The binder covers a patch of strands and neighbouring loops, mixing nonpolar and charged side chains, on a translation elongation factor-like protein from Anaerolineaceae.

The target, possibly a single domain of that protein: MEGKKVGEVVHYYDRISVAVIDVRGALKIGDTVHFLGHGSDFQQSISSMQIENEPILQANLGDMIALKTIKPVKRGTTLYVITD

The starting nanobody: QVQLVETGGGLVQAGGSLRLSCAASGNISSLSSLGWYRQAPGKQRELVAAIRSTGVLLYADSVQGRFTISRDNAKNAVYLQMNSLTPEDTAVYFCNARKYSFGGVFTIDKYWGQGTQVTVSS

Predicted complex (target, then binder):
């Protein structure tokens, strides 16, 4: 997949379908992201993100965010932003 | 509880080098991330570099290839080697440490130094 790497999954809360992401590049509400690796290969839009339980519109390098996923993901799964 | 103290800032001409040091007074072996942020006048504080406890290194694009972060666990210290400095690197540089907890709730404990001024003259 030819996207820009924006993060890596470092933890997953299965009960609430939330991944904790170590952000490696800019990521914003409305982006389409590709979760790839460790058994995952799917895309989704970002409809919500949180830092420390506060909603945010954009995340940057070094942020550690919470992101709701449409499918479970494992630690180590890479996120890419898909652009046209 | 971790206390962080930065040293090594100062005035340097463009093209020069500086090495920042951050001495920790607490136990850093259990921390999840150690790093450096900077804040220029009128701008937001931004990440410069970090070392995650997993070994992952992060660098801002603007410093990639010029700055090197390192740690010395025996000395309880973190360093930032800054080469090929330009006036755009002028800022207060802050040492930062973080502990992430993944219990029933994700939490972040953050610790900051007081900052050290770096001024790069043209």
């Amino acid at each position: 997949m030819e996207g820009k790497k924006v993060g890596e999954v470092v933890h997953y809360y299965d009960r609430i379908s939330v991944a904790v992401i170590d952000v490696r590049g800019a990521l914003k509400i409305g982006d389409t992201v590709h979760f790839l690796g460790h058994g995952s290969d799917f895309q989704q839009s970002i409809s919500s993100m949180q830092i420390e339980n506060e909603p945010i519109l954009q995340a940057n390098l070094g942020d550690m965010i919470a992101l709701k996923t449409i499918k479970p993901v494992k630690r180590g799964t890479t996120l890419y932003v898909i652009t046209d | 509880q971790v206390q962080l103290v930065e040293t090594g800032g100062g005035l340097v001409q463009a093209g020069g080098s500086l090495r920042l040091s951050c001495a920790a007074s607490g136990n850093i072996s259990s921390l999840s991330s150690l790093g450096w942020y900077r804040q220029a006048p009128g701008k937001q504080r931004e990440l410069v570099a970090a070392i995650r406890s997993t070994g992952v290194l992060l660098y801002a694009d603007s410093v990639q290839g010029r700055f090197t972060i390192s740690r010395d666990n025996a000395k309880n210290a973190v360093y930032l080697q800054m080469n090929s400095l330009t006036p755009e690197d002028t800022a207060v540089y802050f040492c930062n440490a973080r502990k992430y907890s993944f219990g029933g709730v994700f939490t972040i404990d953050k610790y900051w130094g007081q900052g050290t001024q770096v001024t790069v003259s043209s």

All structures and binding effects here are computed, with a model's interface score standing in for experiment. Numbering is sequential along each chain, without an antibody scheme. Each round alters the incumbent, the best binder so far.

Problem 1. What does R52P/L58I/G104L/I108L do, spanning CDR2 and CDR3?

Solution. The modelled interaction gets far weaker, with no reliable pose. In the incumbent, R52 forms a salt bridge with target D22 and a hydrogen bond to target G62's backbone. Proline can supply neither, a plausible cause, though four simultaneous substitutions leave the blame unassigned.

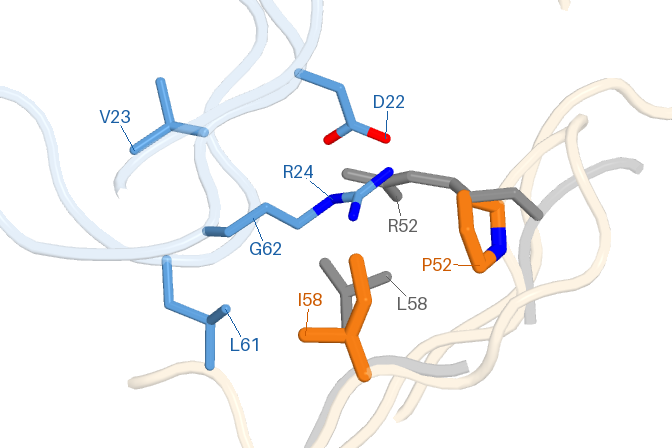
L58I and R52P overlaid on the earlier pose near target D22, R24, L61 and G62, with old side chains gray, new ones orange and target residues blue. Only one of the repeated predictions is pictured each time, with dashes for its possible hydrogen bonds; the description keeps to bonds found in a majority of the models.

Problem 2. How does I108T fare in CDR3?

Solution. It is predicted to be harmless, without any gain. Threonine rests against target E52 as isoleucine does, suggesting that this contact tolerates a smaller, more polar group.

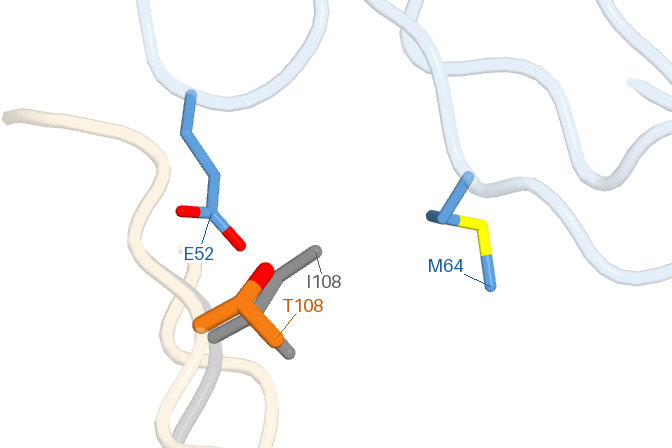
I108T beside target E52 and M64.

Problem 3. What follows from L58H in CDR2?

Solution. It is predicted to weaken binding. Leucine lies against target R24 and L61. Histidine keeps L61 and hydrogen-bonds to target D22, but loses R24. The new bond apparently fails to repay the lost packing.

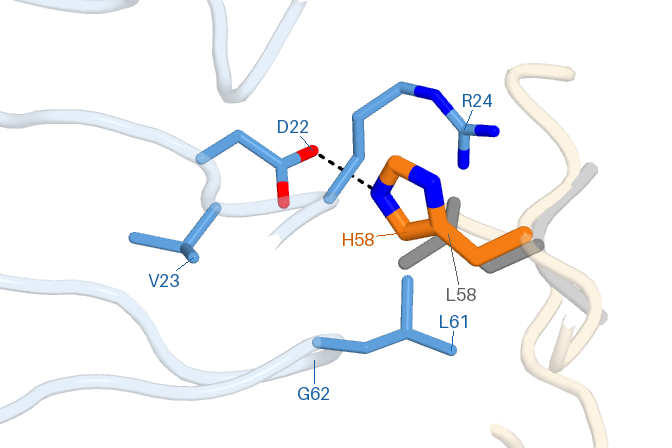
L58H with target D22, R24 and L61.

Problem 4. Does G103R in CDR3 make a difference?

Solution. The modelled interaction is about the same. Glycine only grazes target Y13, and arginine finds no lasting partner for its charge.

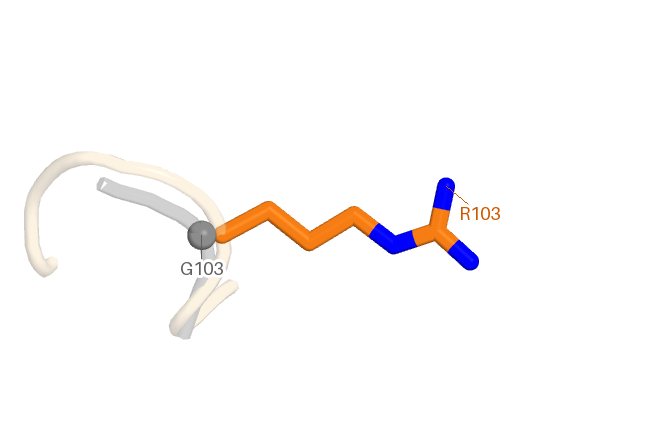
G103R, with no target residue near enough to draw.

Problem 5. And G103Q?

Solution. This too is level by the score. Glutamine makes no stable contact either, so the position probably faces solvent.

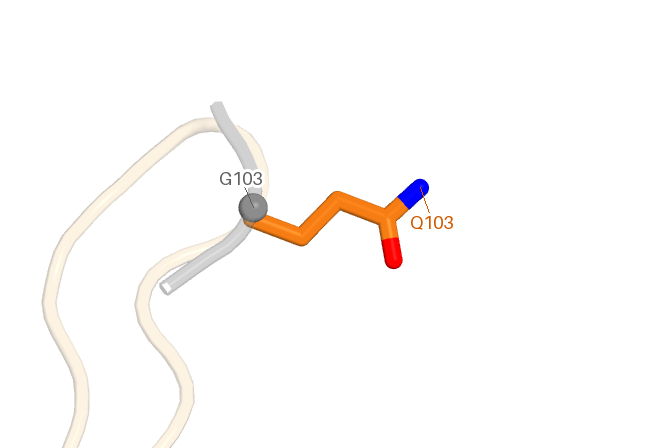
G103Q, with no target residue in drawing range.

Problem 6. What happens with R52G in CDR2?

Solution. It is predicted to be very harmful, and the model cannot place the binder confidently. Glycine removes the side chain that reaches target D22 and G62. This lone substitution points to R52 as an anchor, although added backbone flexibility may also matter.

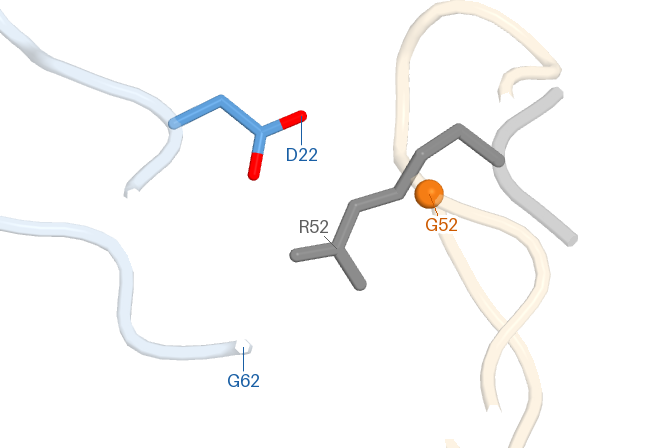
R52G near target D22 and G62.

Problem 7. How does R52Y/R98L/F102Y/F106H compare, across CDR2 and CDR3?

Solution. It is far inferior by the score and has no dependable pose. In the incumbent, F102 sits on target V10, H11 and V20, and F106 on target Y13, V20 and M64. More polar rings might suit this largely nonpolar patch poorly, but losing R52 could suffice.

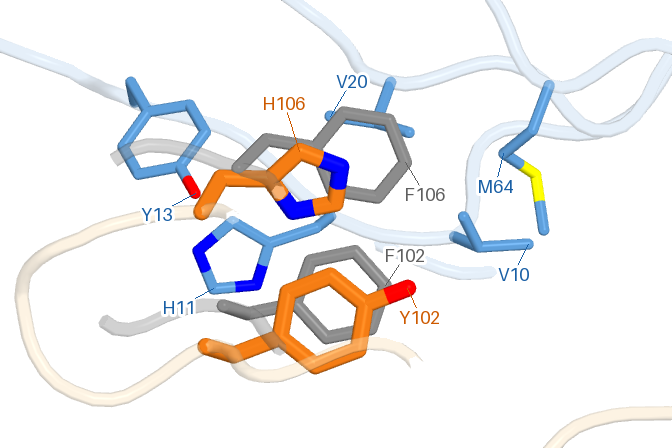
F106H and F102Y overlaid on the earlier pose near target V10, H11, Y13, V20 and M64.

Problem 8. What is the effect of L58P?

Solution. The modelled interaction weakens sharply, leaving the pose uncertain. Proline lacks leucine's reach toward target R24 and L61, and may also distort the binder's strand.

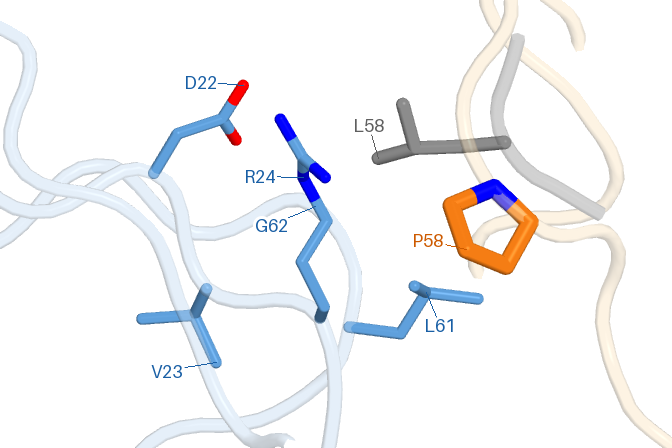
L58P overlaid on the earlier pose near target R24 and L61.

Problem 9. What about R98Q, near the start of CDR3?

Solution. It is predicted to strengthen binding and becomes the incumbent. Arginine hydrogen-bonds to target G62's backbone, whereas glutamine has no persistent contact. The contacts do not explain the gain.

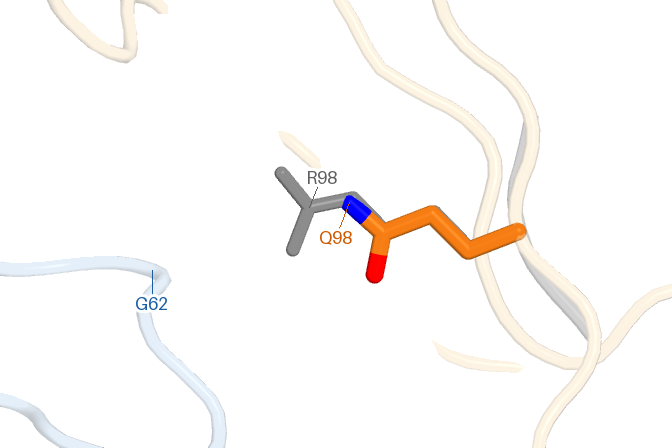
R98Q near target G62.

Problem 10. What does V105P/I108V/D109F/K110R do to CDR3?

Solution. The modelled interaction gets far stronger, and all four substitutions are carried forward. The pose shifts. Where I108 leaned on target E52, V108 pairs with it backbone to backbone and packs against target V20, M64 and I65. K110 by now only skims E52, while R110 bonds to it through the backbone, touches target I51 and forms a salt bridge with target D63. Positions 105 and 109 remain marginal.

Elsewhere, framework Y37 gains hydrogen bonds to the backbone of target G62 and D63, while binder L58 leaves L61 and binder F102 leaves V10 and V20. Better seating of CDR3 is a likely explanation, but no one substitution can be credited.

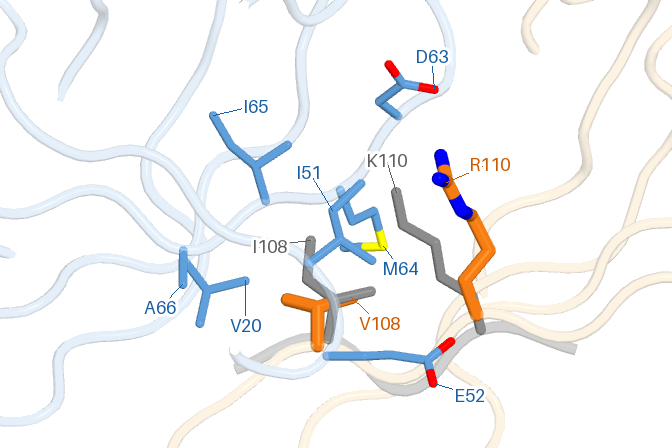
I108V and K110R, with the old binder overlaid on the new pose, near target V20, I51, E52, D63, M64 and I65.

Problem 11. How does S33D/S101D/F109L/R110N fare, in CDR1 and CDR3?

Solution. It is predicted to weaken binding greatly, and no trustworthy pose emerges. Asparagine cannot reproduce R110's salt bridge. Aspartates also replace S33, which brushes target M64, and S101, whose backbone bonds to target Y13. Added negative charge may suit this acidic surface poorly, though the causes cannot be separated.

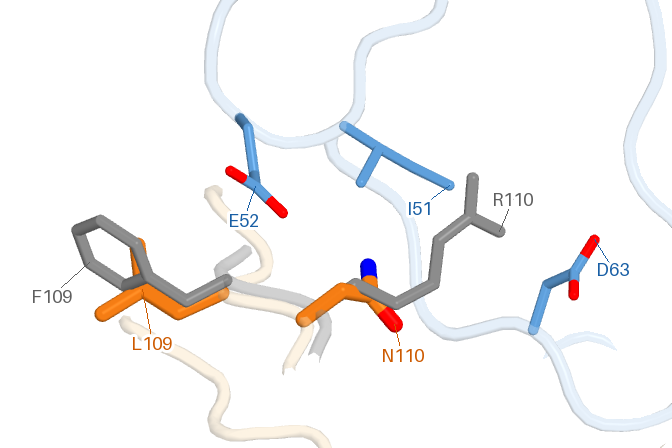
R110N and F109L overlaid on the earlier pose near target I51, E52 and D63.

Problem 12. What comes of Y100F/S101D/V108I/F109D, all in CDR3?

Solution. The variant is far inferior by the score. F100 retains tyrosine's packing on target V10, H11, V20 and M64 but loses its hydrogen bond to V10's backbone. D101 loses the bond to target Y13, I108 trades target V20 for A66, and position 109 stays peripheral. Binder T107 also loses its bonds to the backbone of target E52 and N53. S101D and added negative charge recur from the previous round, making them suspects, though neither is isolated.

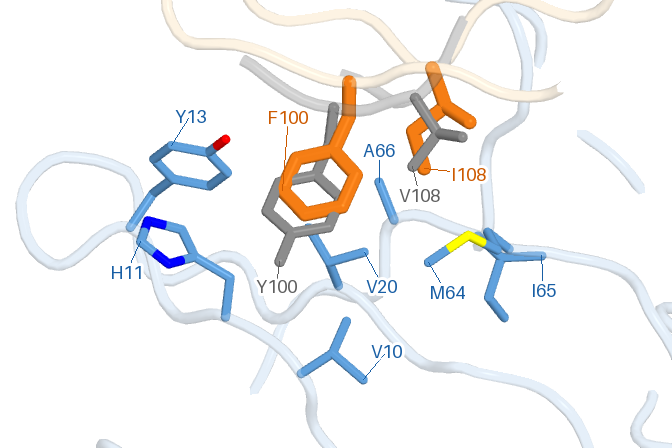
V108I and Y100F with target V10, H11, V20, M64, I65 and A66.

Problem 13. What does proline do in V108P?

Solution. Predicted binding hardly moves, so valine stays. Proline keeps the backbone bond with target E52, presumably through its carbonyl, and still covers target M64 and I65, exchanging V20 for A66. Binder R110 loses its salt bridge while T107 gains contacts, so the changes may offset each other.

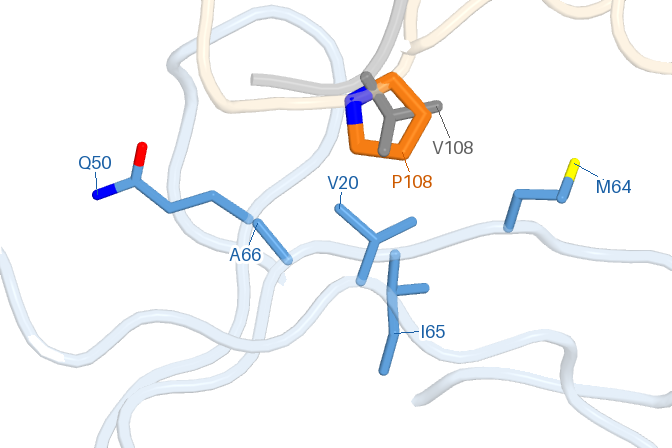
V108P with target V20, M64, I65 and A66.

Problem 14. How does Q98Y compare?

Solution. It is predicted to be helpful and becomes the incumbent. In the shifted pose, Q98 lies against target D63 and M64 and bonds to the backbone of target G62 and M64. Tyrosine keeps the packing and bonds to D63 instead. Binder T107 gains a hydrogen bond to target N53, and V108 reaches target A66. A broad ring with a hydroxyl seems to fit this partly nonpolar, partly acidic spot.

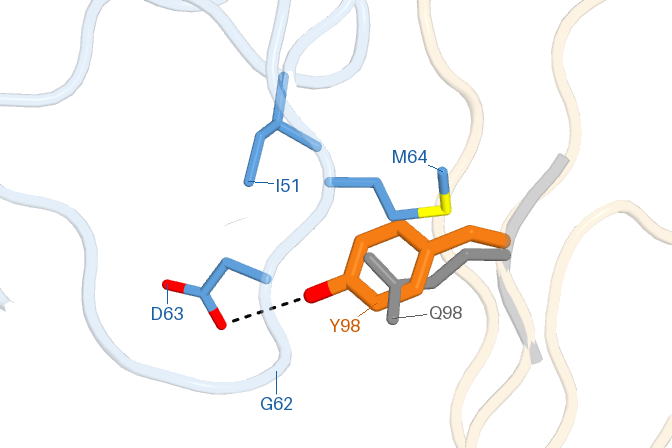
Q98Y with target G62, D63 and M64.

Problem 15. What follows from R52K/Y98F/T107W/R110Y, in CDR2 and CDR3?

Solution. The modelled interaction gets much weaker, without a credible pose. Lysine keeps R52's charge but lacks its forked group for bridging target D22 and G62. Phenylalanine lacks the hydroxyl for target D63, tryptophan may crowd T107's site at target E52 and N53, and tyrosine replaces an arginine resting on target I51. Any of these could contribute.

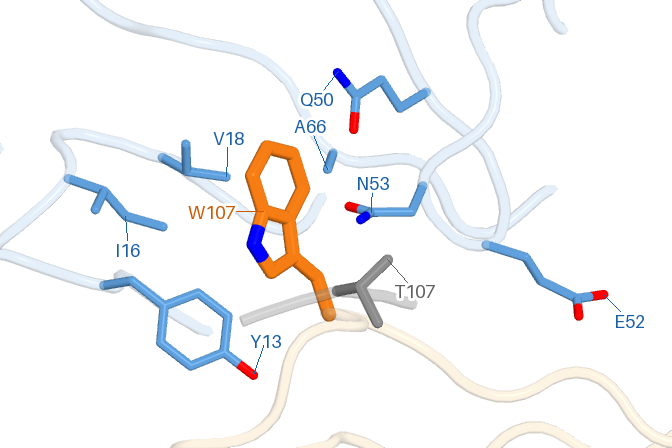
T107W near target Q50, E52 and N53.

Problem 16. What is the effect of Y98H?

Solution. It is predicted to be harmful, so tyrosine remains. Histidine still packs on target D63 and M64, but bonds to M64's backbone in place of D63, and the gains at binder T107 and V108 from round 14 disappear. This supports the inference that tyrosine's reach matters.

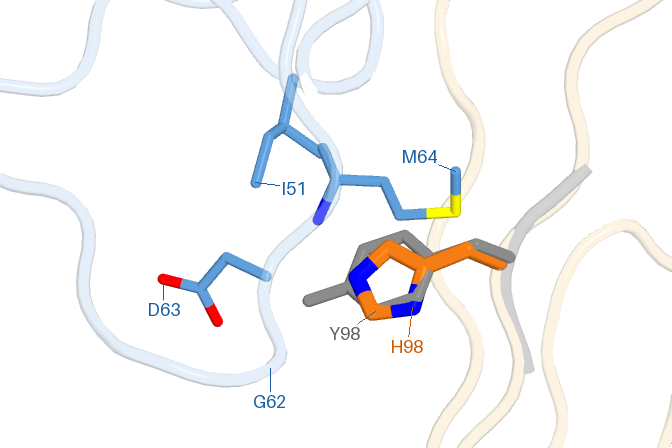
Y98H with target G62, D63 and M64.

The best design comes from round 14 and carries R98Y/V105P/I108V/D109F/K110R. It is far superior to the start by the score, with a confidently predicted interface.

Its sequence: QVQLVETGGGLVQAGGSLRLSCAASGNISSLSSLGWYRQAPGKQRELVAAIRSTGVLLYADSVQGRFTISRDNAKNAVYLQMNSLTPEDTAVYFCNAYKYSFGGPFTVFRYWGQGTQVTVSS

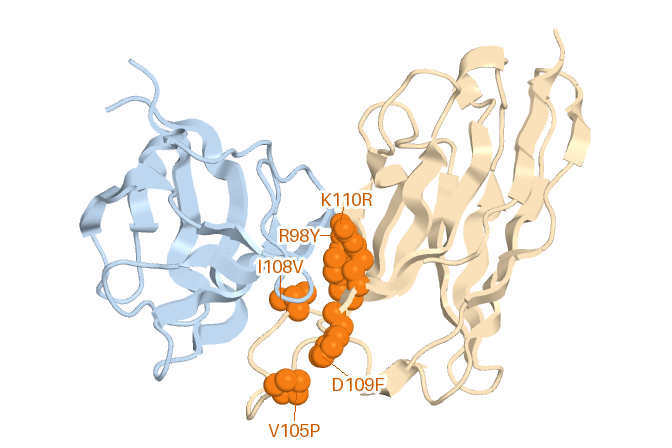
The final complex, with the target pale blue, the binder pale orange and side chains that differ from the start as orange spheres.

For this target, the predictions favor arginine at binder position 52 to hold target D22 and G62, leucine at 58 against target R24, and tyrosine at 98 over target D63 and M64. Position 108 suits a compact nonpolar residue, valine or proline, on target M64, I65 and A66, with its backbone paired to target E52.

The favored design also lays aromatic Y100, F102 and F106 across the target's V10, H11, Y13, I16 and V20 surface. Binder Y37, S101 and T107 add hydrogen bonds, and R110 rests on target I51, though none of these seven is tested alone. Position 103 appears tolerant in the starting pose. The predictions argue against replacing R52, against histidine or proline at 58, against histidine at 98 and, more tentatively, against adding aspartates to CDR3.